The target was a bacterial DUF465 domain-containing protein: MRSILRENNNFQKFSRYCEEKESIEKELNDLSISDGKKEDGKKEKLEKRLRHLKKEVSELAIILQNEIKLL

The starting design was an 82-residue minibinder: SEEEEEESEEEESEEDKQLMLILIQMMYLQLVDAIIDEMQDILANPDELGEEDAEEELAAAKEQLKKAQKEKEAMKAKIAAQ

A model of the two together, with the target as the first chain:
């Protein structure tokens, strides 16, 4: 039985992307508290990155879910 | 029946396997939740989809959401039965 937690490249990517996603969500929350006119371009860029990460995380989750089913 | 007590020395290994199974099952739920969240985002924001194939993408998201929700409940029931 192979360990999905230690050596699975897709799980490592999933974990990294989830961490980045949470970091971006925090940064966006901080921007919403400040007067954000000076940082409108930054907010839009972060929102686009977040949308991309959510998609990548879900695609990795589908792959990993199927790998776990085969165990 | 007394012969089954020889398995006690391997039960620590079986308890380690059970703990690993629980961890894998909890990871499975985390993965399913990520799928559910993305599908709900797609369905809540259909205007973010391109004009081409938007109806197919929405239909696929609905099917993936339904499947993931069913799989989540099945796994929760499996864990509860352990």
């Amino acid at each position: 039985m192979r360990s999905i937690l230690r050596e699975n490249n897709n799980f490592q990517k999933f974990s990294r992307y989830c961490e980045e996603k949470e970091s971006i969500e925090k940064e966006l929350n901080d921007l919403s508290i400040s007067d954000g006119k000076k940082e409108d371009g930054k907010k839009e860029k972060l929102e686009k990155r977040l949308r991309h990460l959510k998609k990548e995380v879900s695609e990795l989750a589908i792959i990993l879910q199927n790998e776990i089913k085969l165990l | 029946s007394e012969e089954e007590e020889e398995e006690s020395e391997e039960e620590e290994s079986e308890e380690d396997k059970q703990l690993m199974l629980i961890l894998i099952q909890m990871m499975y739920l985390q993965l399913v939740d990520a799928i559910i969240d993305e599908m709900q985002d797609i369905l809540a924001n259909p205007d973010e989809l391109g004009e081409e194939d938007a109806e197919e993408e929405l239909a696929a998201a609905k099917e993936q959401l339904k499947k993931a929700q069913k799989e989540k409940e099945a796994m929760k029931a499996k864990i509860a039965a352990q």

The site lay on the target's helices. A nonpolar patch (L5, F11, F14, A61, I62, L64, I68) was flanked by K21, R51 and K54 at one end and by Q65 and K69 at the other. The binder's first helix covered the patch with M27, Q30, L31, A34 and I35, while its second helix reached the edge of the site. All structures were modelled, and each swap's effect on binding was computed rather than measured.

## Design 1

Once Y28→R and I35→V were made in the first helix, the predicted interaction was severely undermined. Y28 had hydrogen-bonded to target Q65, and I35 had rested against target A61 and I62. The variant could not be placed reliably, so its contacts were unknown. The starting sequence remained the working design.

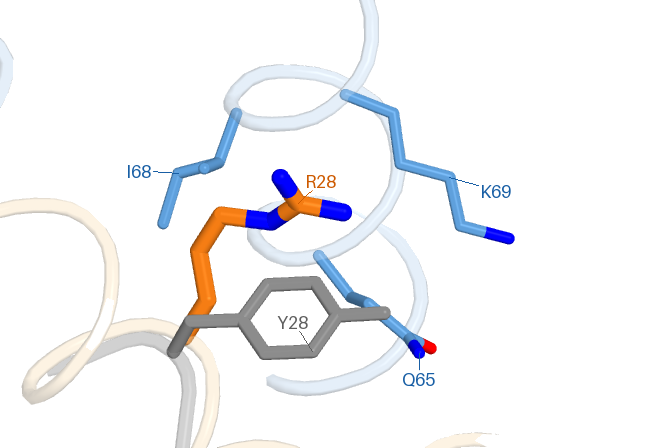
Y28→R laid onto the earlier pose near target Q65, I68 and K69, with the old side chain gray, the new one orange and target residues blue. Dashes in these pictures mark polar contacts in a single prediction; only those that persist from model to model count as bonds in the text.

## Design 2

The effect of Y28→F and L31→M on predicted binding was strongly detrimental. Phenylalanine lacks tyrosine's hydrogen-bonding hydroxyl, and methionine is more flexible than the leucine that had nestled among target F14, A61 and L64. Either could have mattered, but no dependable pose emerged.

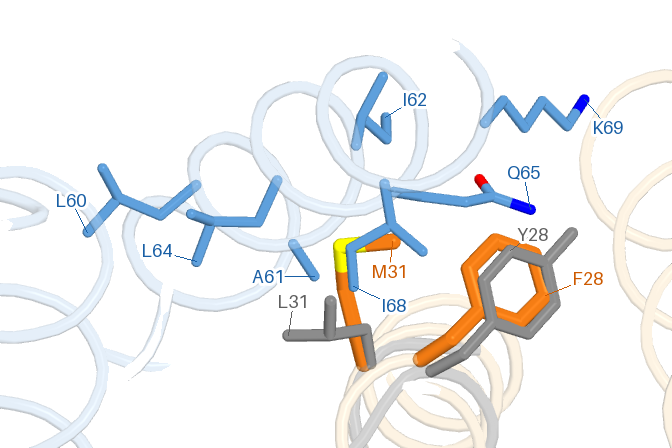
L31→M and Y28→F overlaid on the earlier pose, near target A61, L64 and Q65.

## Design 3

L31→K and E71→Y likely made a far poorer binder than the working design. The first brought a charge to the nonpolar patch. The second removed a second-helix glutamate that had hydrogen-bonded to target Q65 and formed a salt bridge with target K69. Both were plausible costs, though the binder's placement was uncertain.

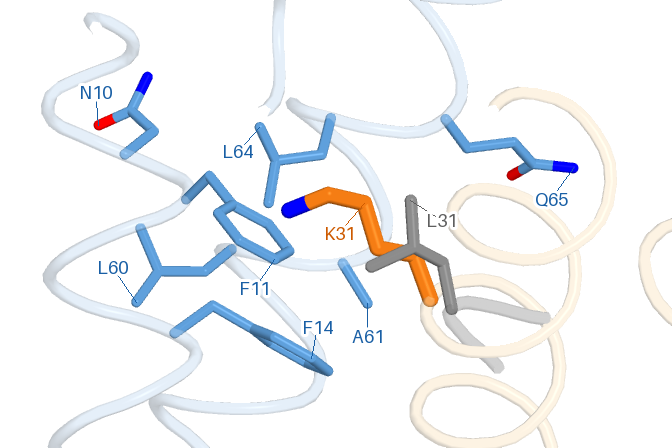
L31→K overlaid on the earlier pose, near target F14, A61 and L64.

## Design 4

With Y28→E and I35→W in place, the modelled interaction was greatly weakened. Glutamate gave up the ring that had lain against target Q65, and tryptophan may have been too bulky beside target A61 and I62. There was no trustworthy pose to check either idea.

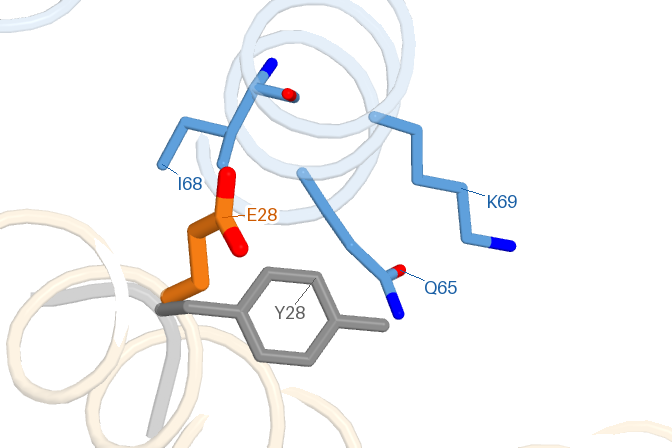
Y28→E overlaid on the earlier pose, near target Q65, I68 and K69.

## Design 5

The computed effect of Y28→N and L31→Y was very unfavorable, and the binding geometry was again unresolved. Asparagine may have been too short to reach target Q65, and tyrosine too large and polar for the leucine's niche.

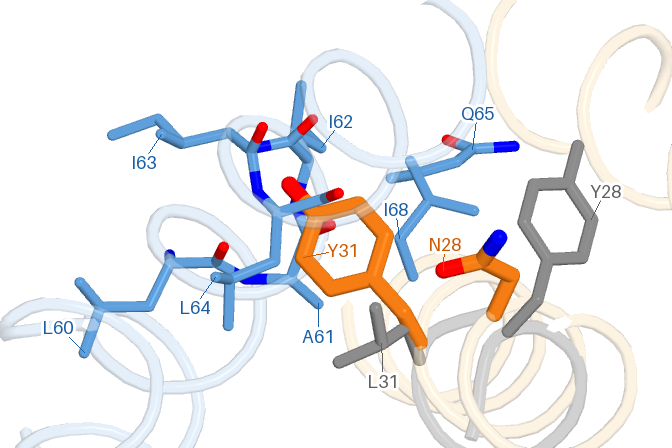
L31→Y and Y28→N overlaid on the earlier pose, near target A61, L64 and Q65.

## Design 6

V32→I and E48→Q likely gave a poorer binder. Position 32, in the first helix, only grazed target Q65 with either side chain. Neutralizing the loop residue E48 removed its salt bridge to target R51. The Y28 hydrogen bond to target Q65 and the E71 salt bridge to target K69 also disappeared, suggesting a cost spread across the interface.

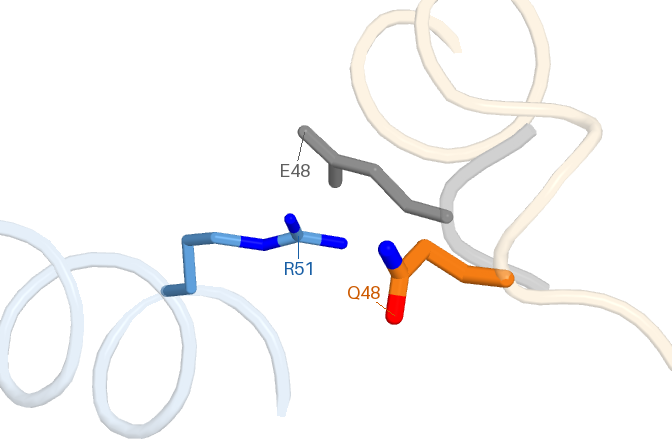
E48→Q beside target R51.

## Design 7

Once M27→T and E71→Q were made, the predicted interaction was strengthened. M27 had touched target L5, F11 and I68, whereas the smaller threonine kept only F11. Q71 retained the hydrogen bond to target Q65 but lost the salt bridge. These reduced contacts did not explain the gain. Both swaps entered the working design.

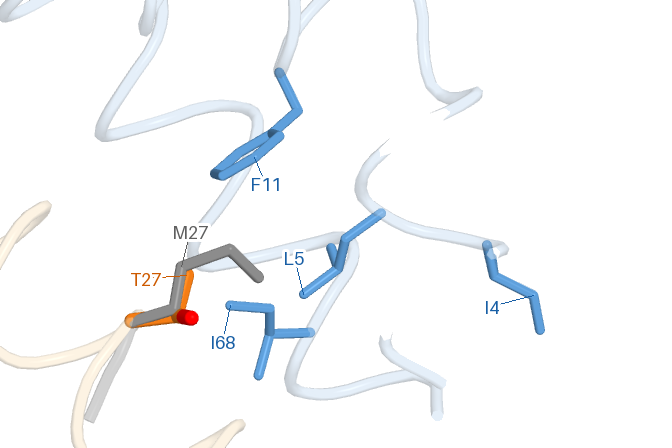
M27→T beside target L5, F11 and I68.

## Design 8

The effect of D37→T and M39→N, both in the first helix, was predicted to be strongly detrimental. D37 had paired with target K21 despite the like-charged target E25 nearby, and threonine made no lasting contact. Position 39 only brushed target S58 before and after. Contacts from binder Q30, L31 and E48 were also lost, so the pair may have loosened the wider fit.

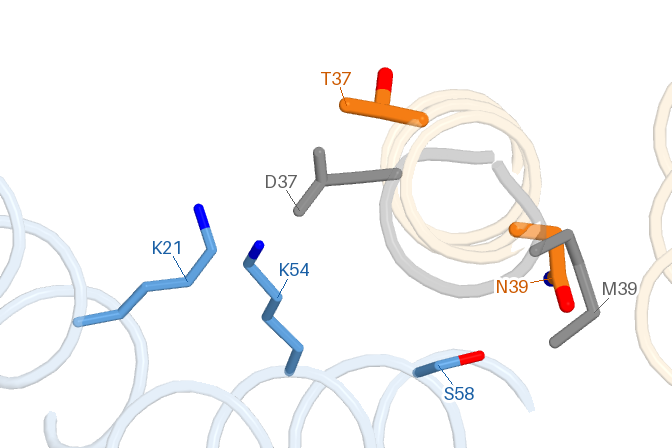
D37→T and M39→N beside target K21, K54 and S58.

## Design 9

L31→V and D41→I likely produced a poorer binder than the working design. The pose changed, and the shorter valine met target F11, L64 and I68, leaving F14, A61 and Q65. Farther along the helix, isoleucine could not replace the salt bridges from D41 to target R51 and K54, which may have helped hold the binder in register.

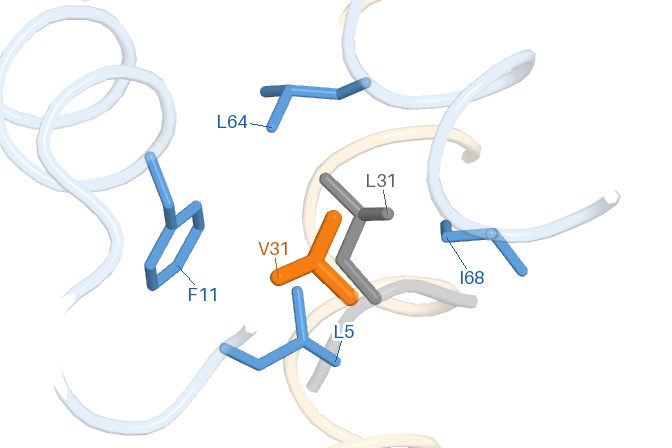
L31→V near target F11, L64 and I68, with the old binder laid onto the new pose.

## Design 10

After L31→F and Q71→A, the computed interaction was much weaker. The binder sat differently, with F31 against target L5, N8, F11, L64 and I68, perhaps because the ring did not fit where leucine had. Alanine also gave up the hydrogen bond to target Q65.

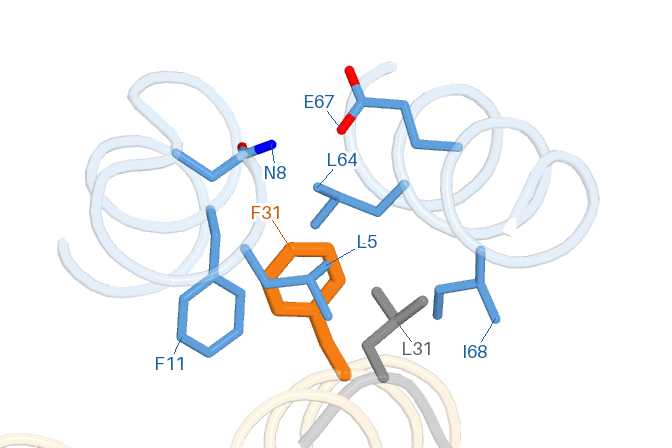
L31→F near target L5, N8, F11 and L64, with the old binder laid onto the new pose.

## Design 11

The effect of E2→N and V32→M on predicted binding was favorable. The longer methionine settled against target Q65, which valine had scarcely reached, while Y28 lost its contacts with that residue. Position 2, in a loop, had no lasting target contact either way. M32 was therefore the more visible explanation, though it was not tested alone. Both swaps were carried forward.

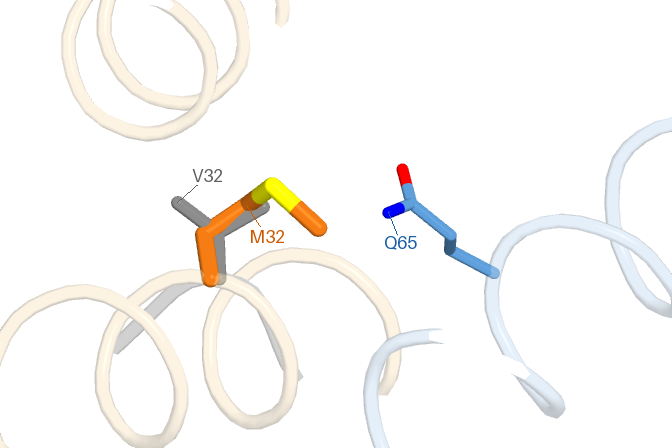
V32→M beside target Q65.

## Design 12

I24→K and E48→A likely made a much poorer binder. In the first helix, K24 leaned on target I68, which isoleucine had only skimmed, and binder Y28 and M75 gained contact with target L70. Placing a charge by the nonpolar patch and losing the E48 salt bridge to target R51 may have outweighed that packing.

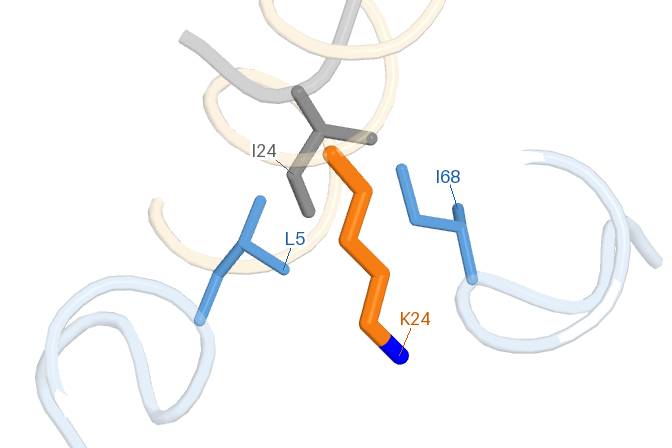
I24→K beside target L5 and I68.

## Design 13

Once T27→I and E38→P were made, the modelled interaction was undermined. Position 27 still touched target F11, and I24 gained contact with target M1. E38 had lain against target K54, K55 and S58, while proline kept only K54. Lacking a backbone hydrogen-bond donor, proline may also have disturbed the first helix.

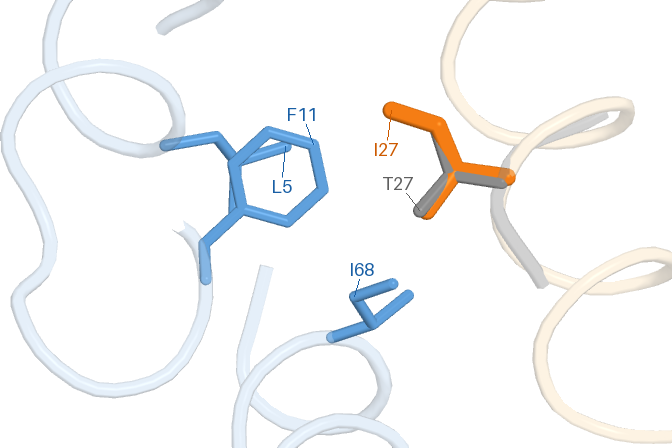
T27→I beside target L5, F11 and I68.

## Design 14

The predicted effect of T27→N and E38→R was highly unfavorable. N27 set a polar amide against target L5 and F11. R38 stayed on target K55 and S58 but left K54, possibly through repulsion in this positively charged region. L31 also lost contact with target Q65.

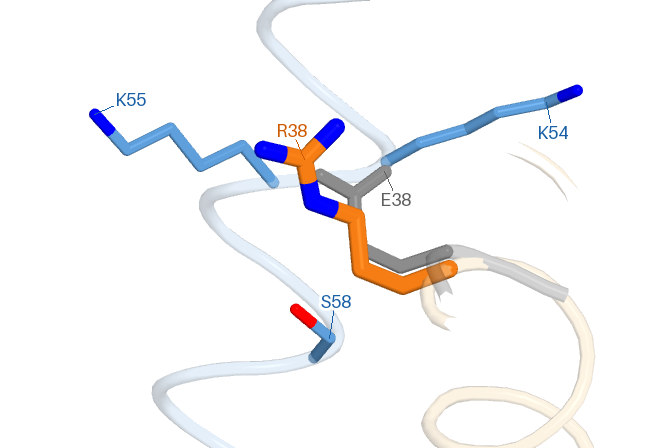
E38→R beside target K54, K55 and S58.

## Design 15

E38→N and Q71→E likely gave a better binder than the working design. The shorter, neutral N38 lay against target K54 and S58, giving up K55. The restored E71 kept the hydrogen bond to target Q65 and recovered the salt bridge to target K69. Y28 again hydrogen-bonded to target Q65 and packed against it and I68. This tighter edge may have explained the gain, and both swaps were kept.

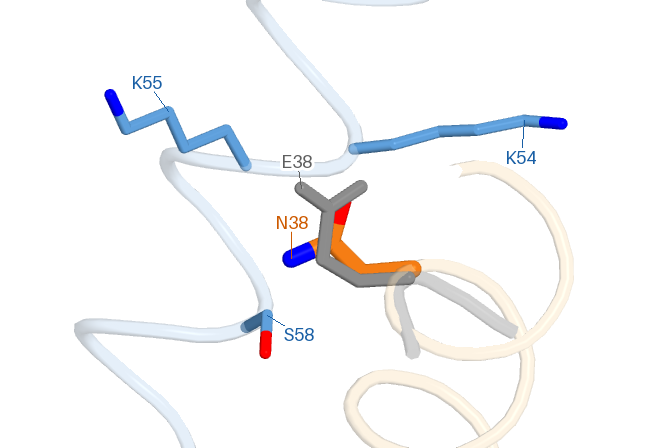
E38→N beside target K54, K55 and S58.

## Design 16

With I24→Q and L31→I in place, the predicted interaction was severely weakened. I24 had only grazed target I68, whereas L31 had sat among target F14, A61 and L64. Isoleucine branches closer to the backbone and may have fitted that niche poorly, but no reliable pose was obtained.

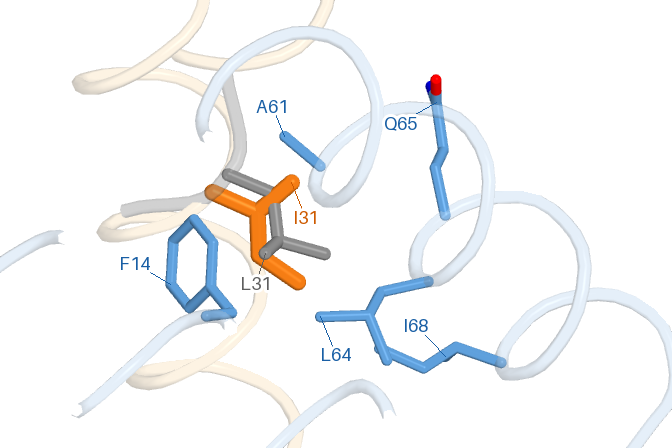
L31→I beside target F14, A61 and L64.

## The resulting binder

Design 15 was the best overall: SNEEEEESEEEESEEDKQLMLILIQMTYLQLMDAIIDNMQDILANPDELGEEDAEEELAAAKEQLKKAQKEKEAMKAKIAAQ

It carried E2→N, M27→T, V32→M and E38→N, had a confidently modelled interface, and was predicted to bind far better than the start.

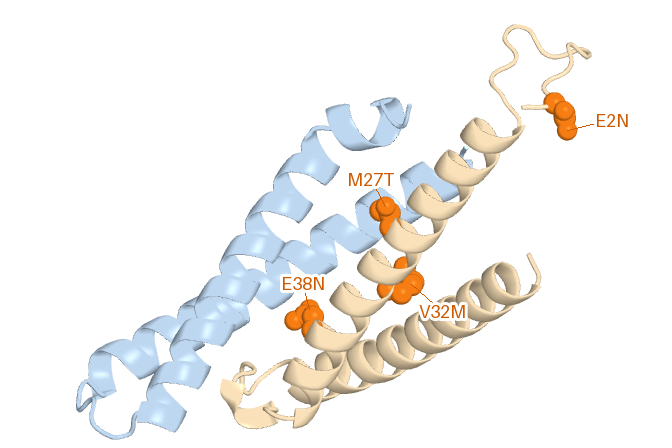
The whole final complex, with the target pale blue, the binder pale orange and side chains differing from the start as orange spheres.

Because swaps came in pairs, each positional preference was an inference. The predictions favored leucine at binder position 31, against target F14, A61 and L64, flanked by T27, Q30, A34 and I35. At the edge, they favored Y28 and M32 against target Q65, with a hydrogen-bonding side chain at 71, where glutamine and glutamate each appeared in an improvement. Near target K21, R51 and K54, they favored acidic binder residues at 37, 41 and 48, while a neutral asparagine served at 38.

The predictions argued against proline or arginine at 38, lysine or glutamine at 24, and removing the acids at 37, 41 or 48. Most consistently, they favored leaving Y28, L31 and I35 alone, since every design that replaced one fared worse, even when the new side chain was closely related.